The target is the cell shape determination protein CcmA from Erythrobacter.

Target sequence: MSNPERLPTNGEFSGMARGDVLVPAGADIEISGMIGGDVIVEAGAKAHISGMVRGKVIDLGGEVRVTGMTG

Starting nanobody, numbered sequentially along the chain: QVQLVESGGGSVQAGGSLRLSCAASGQTSSIDVYGWFRQAPGKEREGVAALRVDIDKGYYADSVKGRFTVSLDNAKNTVYLQMNSLKPEDTALYYCAAIDLGGRWITSRGEFDYWGQGTQVTVSA

Backbone model:
Amino acid sequence: MSNPERLPTNGEFSGMARGDVLVPAGADIEISGMIGGDVIVEAGAKAHISGMVRGKVIDLGGEVRVTGMTG
Amino acid sequence: QVQLVESGGGSVQAGGSLRLSCAASGQTSSIDVYGWFRQAPGKEREGVAALRVDIDKGYYADSVKGRFTVSLDNAKNTVYLQMNSLKPEDTALYYCAAIDLGGRWITSRGEFDYWGQGTQVTVSA
Repeated sequence: MSNPERLPTNGEFSGMARGDVLVPAGADIEISGMIGGDVIVEAGAKAHISGMVRGKVIDLGGEVRVTGMTG
Repeated sequence: QVQLVESGGGSVQAGGSLRLSCAASGQTSSIDVYGWFRQAPGKEREGVAALRVDIDKGYYADSVKGRFTVSLDNAKNTVYLQMNSLKPEDTALYYCAAIDLGGRWITSRGEFDYWGQGTQVTVSA
């Protein structure tokens, strides 16, 4: 299995990721696109998920807000 | 409904290894994700690893990637955290956690449903 894809640390991701993604510590990102796998949110990260996540959102101690669709 | 009991903590010198165990009991068949968290004095609790049960896949915080491995023995309902190449900054109280998502959306402040009491890991320079 490949490692989760890293998204930009800030701003908005509106594209498509086929697999899992990691939101790293220090990030403050909106995910408005489509994630084909799981979203992993590290402690110290902020993620607003407004798009579609086919898998699970696994929050390891960050701040997560979900207004979109998840798996 | 689910009880988690950690063991395997202790003291080790930097560069050493430890394996933590988390024995799960109760309605464990409904658990979607197991997690390992740690908290050092004066710091916020942080997740270091998680295992998605249905696909047997582990996820890791950057600070431990390549050094820690999470795994599950379904027959014993026991989750392990193998910790290699330990560093003084890994010193913390380590908790096992579990969550039953039930097909639901994770909430905006998603937290794990079940927590163990913790096991201490101390890494000396």

All structures and effects reported here come from computational prediction rather than measurement.

## Lys57Trp and Ile106Leu

With Lys57Trp and Ile106Leu, the binder was predicted to hold the target less firmly. Lys57 in CDR2 had formed a salt bridge with target Asp20, and Ile106 in CDR3 had rested on target Val57. The mutant could not be placed reliably, perhaps because tryptophan cannot pair with a charge as lysine does.

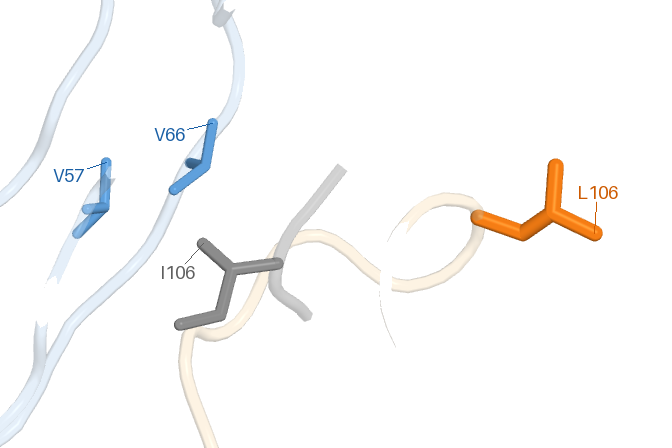
Ile106Leu overlaid on the earlier pose near target Val57 and Val66, with the old side chain gray, the new orange and the target blue. Only one of the repeated predictions is pictured each time, with dashes for its possible hydrogen bonds; the description keeps to bonds found in a majority of the models.

## Trp105Thr and Asp113Lys

Against the starting design, the Trp105Thr/Asp113Lys mutant had a firmer predicted hold. In CDR3, Trp105 had lain against target Val66 and Met69, whereas threonine only grazed target Thr70 and Gly71. Position 113 made no lasting contact either way, so the contacts did not explain the gain. This became the current lead.

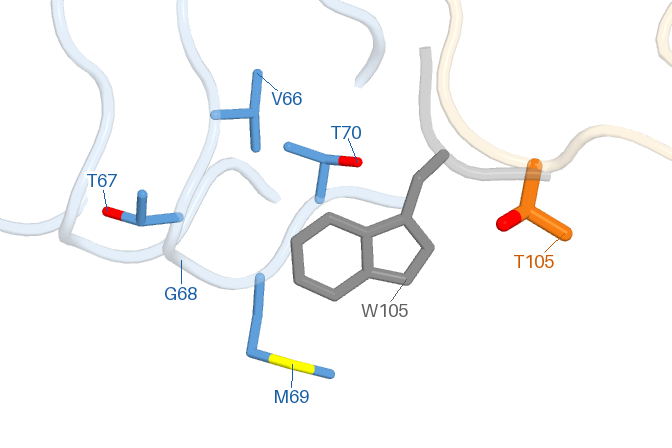
Trp105Thr beside target Val66 through Thr70.

## Tyr59Leu and Ile99Val

Tyr59Leu with Ile99Val stabilized the modelled complex, and both were carried forward. Leucine at CDR2 position 59 kept tyrosine's packing against target Asp38, Ile40 and Ile58, but lost its hydrogen bonds to target Asp20 and Asp38. Position 99 in CDR3 had no stable contact.

Elsewhere, binder Lys57 gained a salt bridge to target Asp38, Ala61 met target Glu42, and Thr105 paired backbones with target Val57. The smaller side chain may have let the binder settle differently.

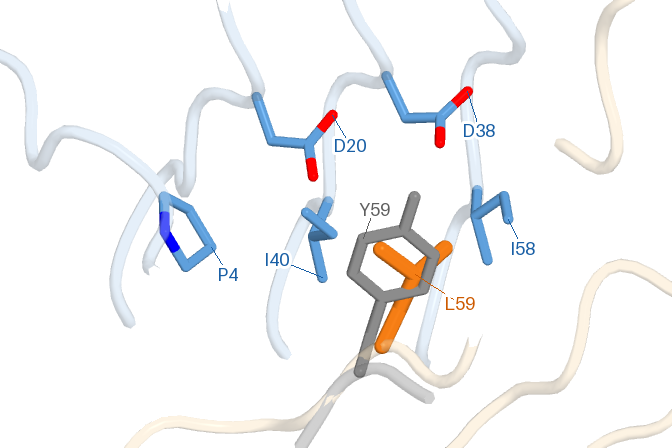
Tyr59Leu among target Asp20, Asp38, Ile40 and Ile58.

## Arg52Tyr and Ser108Thr

When Arg52Tyr and Ser108Thr were introduced, the predicted complex was much weaker. Arg52 in CDR2 had made a salt bridge with target Asp38 while leaning on target Lys56, despite their like charges. Ser108 in CDR3 had touched target Asp59 and Val64. No trustworthy pose emerged, plausibly because tyrosine lacks the charge to complement Asp38.

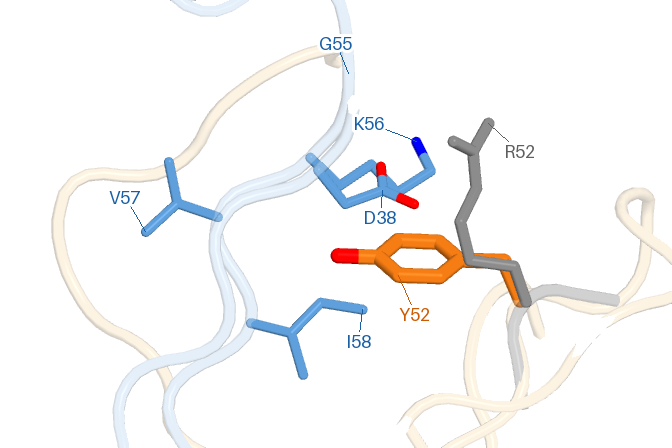
Arg52Tyr overlaid on the earlier pose near target Asp38 and Lys56.

## Arg52Tyr and Arg109Trp

With Arg52Tyr and Arg109Trp, the binder was expected to grip far less firmly. Arg109 in CDR3 had only brushed target Asp59. The placement was again uncertain, which pointed toward the shared loss of Arg52, although tryptophan's bulk could have contributed.

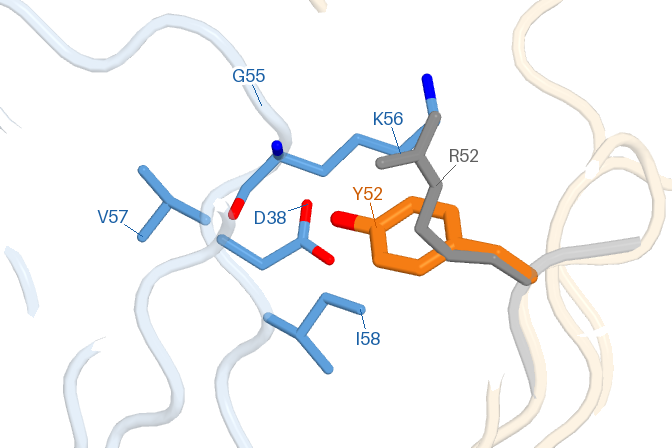
Arg52Tyr on the earlier pose, with target Asp38 and Gly55 through Ile58.

## Arg52Gln and Thr107Phe

Compared with the current lead, Arg52Gln plus Thr107Phe gave a much looser computed hold. Glutamine can donate hydrogen bonds but cannot form a salt bridge. Thr107 in CDR3 had paired backbones with target Val57 and hydrogen bonded to the backbone of target Asp59. Either replacement could explain why no clear pose remained.

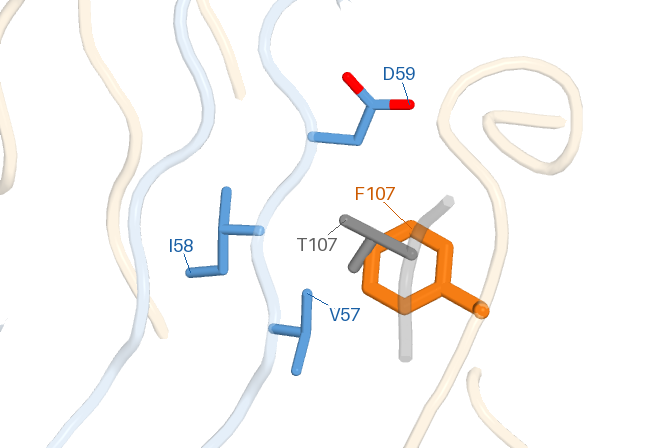
Thr107Phe overlaid on the earlier pose beside target Val57, Ile58 and Asp59.

## Leu59Trp and Ile106Leu

Leu59Trp with Ile106Leu strongly destabilized the predicted complex. Leu59 had fitted against target Asp38, Ile40 and Ile58, and Ile106 against target Val57 and Val66. The mutant's position was unresolved. Tryptophan may have been too large, but Ile106Leu had also appeared in an earlier unfavorable pair.

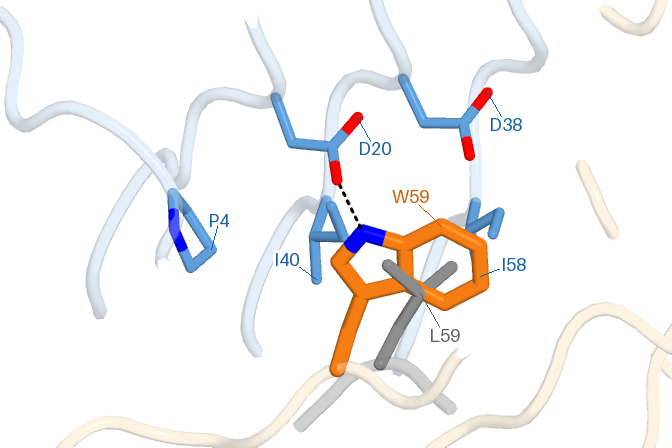
Leu59Trp among target Asp20, Asp38, Ile40 and Ile58.

## Asp54Gln and Ile106Phe

Once Asp54Gln and Ile106Phe were introduced, the modelled complex was weaker. CDR2 position 54 lost its faint contact with target Lys56. Phe106 kept target Val66 but lost Val57, and neighboring Thr107 lost its hydrogen bond to target Asp59. The ring may have nudged CDR3 off the target strand.

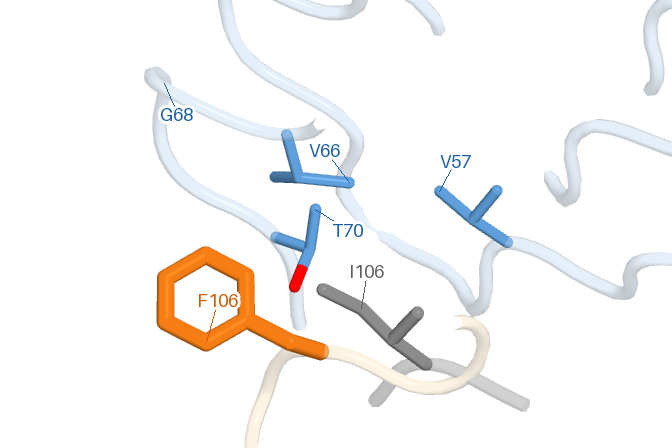
Ile106Phe near target Val57, Val66, Gly68 and Thr70.

## Arg104Tyr and Thr105Ile

With Arg104Tyr and Thr105Ile, the binder's predicted grip fell sharply, and no dependable pose was found. Arg104 in CDR3 had merely skimmed target Lys56. Thr105 had paired backbones with target Val57, hydrogen bonded to Thr70, and packed against Thr70 and Gly71. Isoleucine keeps threonine's branching without its hydroxyl, which may have mattered.

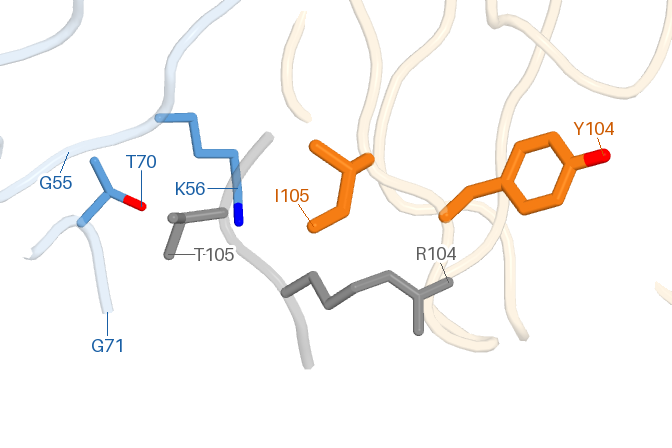
Thr105Ile and Arg104Tyr overlaid on the earlier pose near target Lys56, Thr70 and Gly71.

## Asp54Thr and Ser108Trp

Relative to the current lead, the Asp54Thr/Ser108Trp mutant's expected hold was far looser. Asp54 had been marginal, while Ser108 had sat against target Asp59 and Val64. Crowding by tryptophan seemed the likelier cause, though the pose was too uncertain to show it.

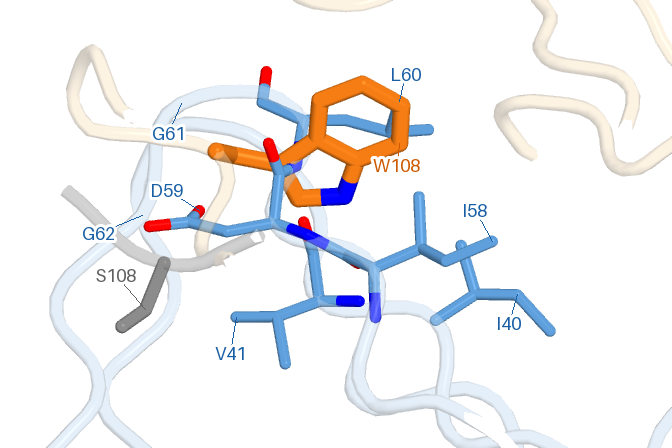
Ser108Trp overlaid on the earlier pose near target Ile40 and Ile58 through Gly62.

## Arg104Tyr and Thr107Ile

Arg104Tyr with Thr107Ile greatly destabilized the computed complex. Tyr104 made no lasting contact, and Ile107 only grazed target Lys56 and Val57, losing both of threonine's hydrogen bonds. Binder Thr105 also let go of target Thr70, and Ala61 of target Glu42. A small polar residue at 107 probably helped CDR3 lie against the strand.

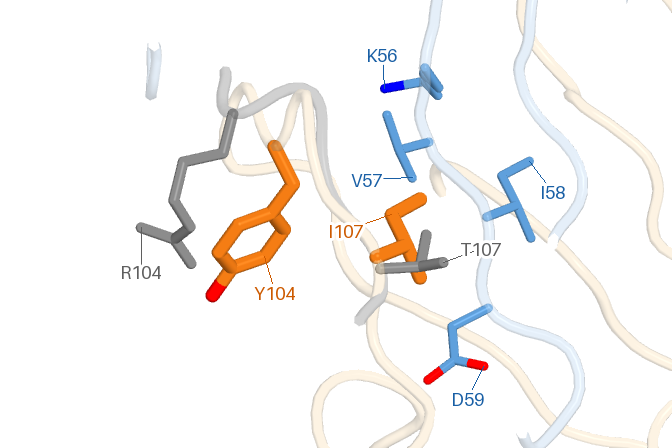
Thr107Ile and Arg104Tyr beside target Lys56 through Asp59.

## Ala50Met and Arg52Asn

When Ala50Met and Arg52Asn were made, the predicted complex was far weaker and had no well-defined arrangement. Ala50 in CDR2 had lightly touched target Ile58 and Leu60, where methionine might lack room. Asparagine, short and neutral, could not reproduce the salt bridge to target Asp38.

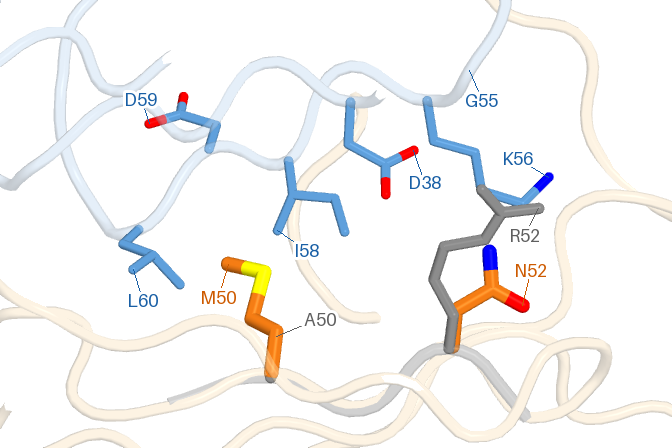
Arg52Asn and Ala50Met overlaid on the earlier pose near target Asp38, Ile58 and Leu60.

## Leu59Phe and Arg104Asn

With Leu59Phe and Arg104Asn, the binder was modelled as holding much less firmly. Phenylalanine kept leucine's contacts and added target Asp20, while Asn104 lost touch with target Lys56. However, binder Lys57 lost its bridge to target Asp38, Thr107 its backbone pairing with target Val57, and Ala61 its contact with target Glu42. Extra local packing apparently did not offset these losses.

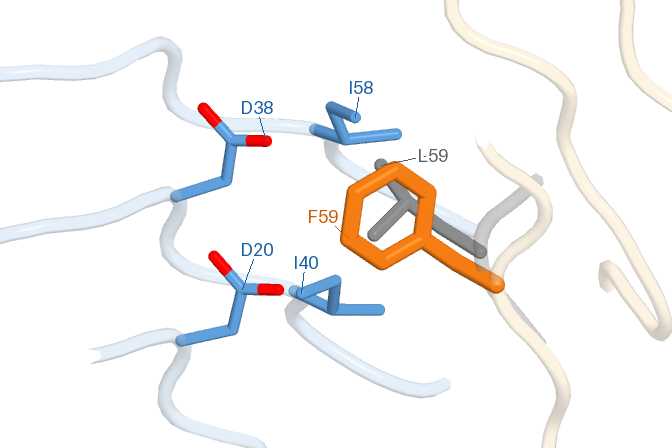
Leu59Phe among target Asp20, Asp38, Ile40 and Ile58.

## Arg52Gln and Leu101Gln

Judged against the current lead, Arg52Gln plus Leu101Gln had a far looser predicted hold. Arg52 and CDR3's Leu101 had both packed against target Lys56, whose long side chain offers hydrocarbon surface. The mutant could not be docked convincingly, perhaps having lost both that packing and the salt bridge.

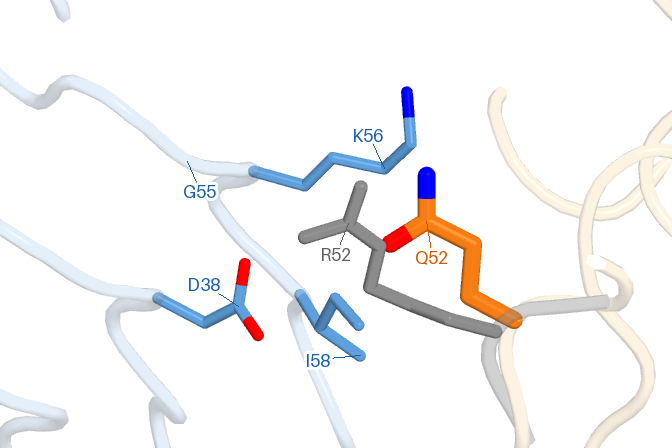
Arg52Gln overlaid on the earlier pose near target Asp38, Lys56 and Ile58.

## Arg52Thr and Lys57Tyr

Arg52Thr with Lys57Tyr severely destabilized the modelled complex. The pair removed both positive charges that had bridged to target Asp20 and Asp38. No credible pose remained, consistent with this acidic patch needing basic partners.

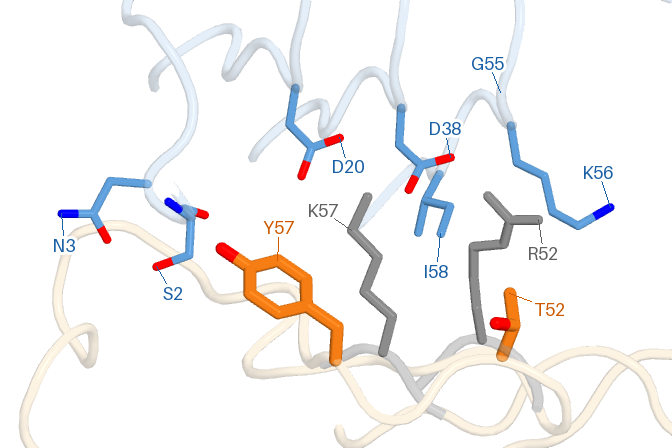
Arg52Thr and Lys57Tyr overlaid on the earlier pose near target Asp20, Asp38 and Lys56.

## Arg52Asn and Leu59Ile

After Arg52Asn and Leu59Ile were introduced, the computed complex was much weaker and its geometry unclear. Isoleucine branches closer to the backbone than leucine and might fit target Ile40 and Ile58 differently. Losing Arg52's bridge to target Asp38 could have been enough, however, so this said little about isoleucine.

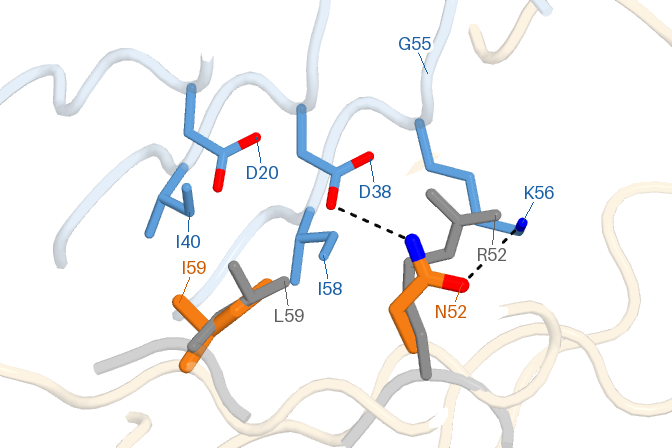
Leu59Ile and Arg52Asn near target Asp38, Ile40, Lys56 and Ile58.

## Leu59His and Phe112Tyr

With Leu59His and Phe112Tyr, the binder was predicted to hold more firmly, and this became the current lead. Histidine gave up target Ile58 but packed against Asp20, Asp38 and Ile40 and hydrogen bonded to Asp38. A compact polar ring plausibly suited this partly acidic, partly hydrophobic spot.

In CDR3, Phe112 had only brushed target Asp59, whereas tyrosine hydrogen bonded to its backbone. The gain came despite binder Ala61, Thr105 and Ile106 losing contacts with target Glu42, Val57 and Val66, respectively.

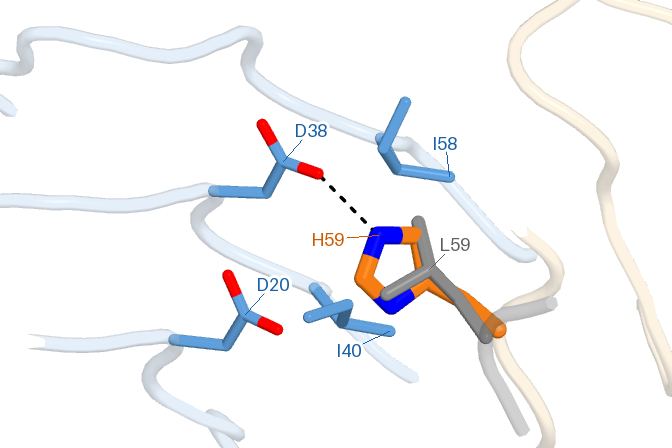
Leu59His among target Asp20, Asp38, Ile40 and Ile58.

## Val53Ala and Tyr112Phe

Against the current lead, the Val53Ala/Tyr112Phe mutant's predicted hold was about the same, and it was not kept. CDR2 position 53 had no stable contact. Phe112 lost the hydrogen bond to target Asp59, and binder Arg52 slipped off target Ile58. This suggested that His59 drove the preceding gain, unless Val53Ala masked a loss.

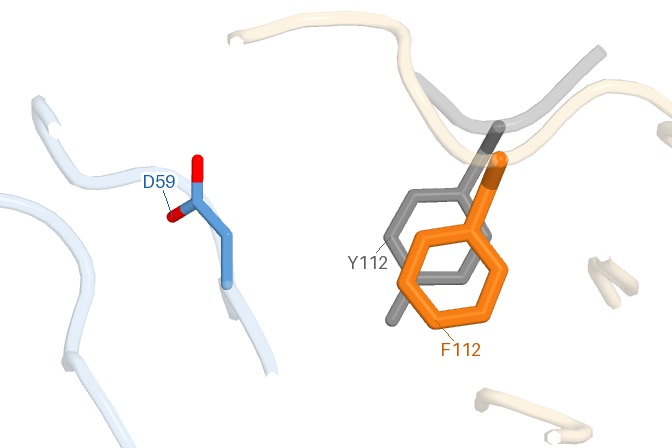
Tyr112Phe beside target Asp59.

## Arg52Gly and Arg109Glu

Arg52Gly with Arg109Glu markedly destabilized the predicted complex. Glycine lost arginine's bridge to target Asp38 and its packing against Lys56 and Ile58. Glu109 just touched target Asp59, a like charge, and binder His59 lost target Asp20. New contacts, a salt bridge from binder Asp54 to target Lys56 and Ile106 against target Thr70, evidently did not compensate.

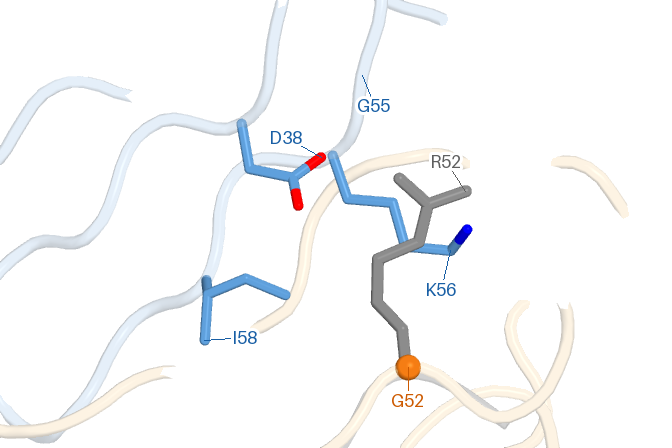
Arg52Gly near target Asp38, Gly55, Lys56 and Ile58.

## What the predictions favor

The best design carried Tyr59His, Ile99Val, Trp105Thr, Phe112Tyr and Asp113Lys. Its predicted binding was far better than the starting design's, with moderate confidence in the interface.

Final sequence: QVQLVESGGGSVQAGGSLRLSCAASGQTSSIDVYGWFRQAPGKEREGVAALRVDIDKGHYADSVKGRFTVSLDNAKNTVYLQMNSLKPEDTALYYCAAVDLGGRTITSRGEYKYWGQGTQVTVSA

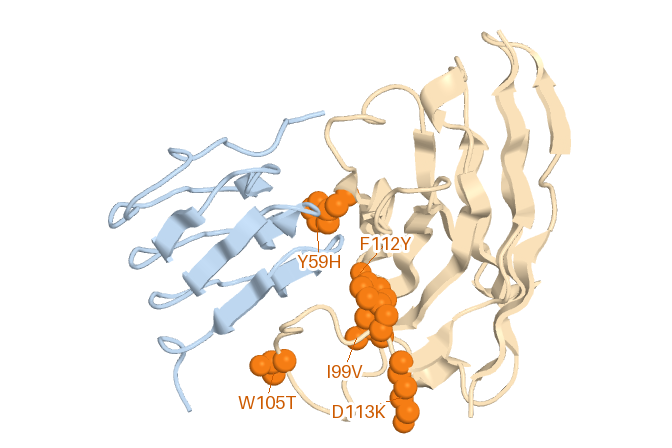
The final complex, with the target pale blue, the binder pale orange and the changed side chains as orange spheres.

The predictions favor basic CDR2 residues facing the target's acidic patch: Arg52 for Asp38 and Lys57 for Asp20. Every mutant lacking Arg52 fared far worse, although each had a second replacement. At binder position 59, histidine appeared to offer a useful mix of packing and hydrogen bonding.

The framework contributed too, though it was not varied. Binder Phe37 packed against target Leu60, Gly47 paired backbones with that residue, and Asp62 bridged to target Arg6.

In CDR3, Gly110 and Tyr112 hydrogen bonded to target Asp59, though the tyrosine hydroxyl seemed dispensable. The predictions lean toward small polar residues at 105, 107 and 108 and isoleucine at 106. They argue against neutralizing Arg52 or Lys57 and, more tentatively, against phenylalanine or tryptophan at 59 and bulky side chains from 105 through 108.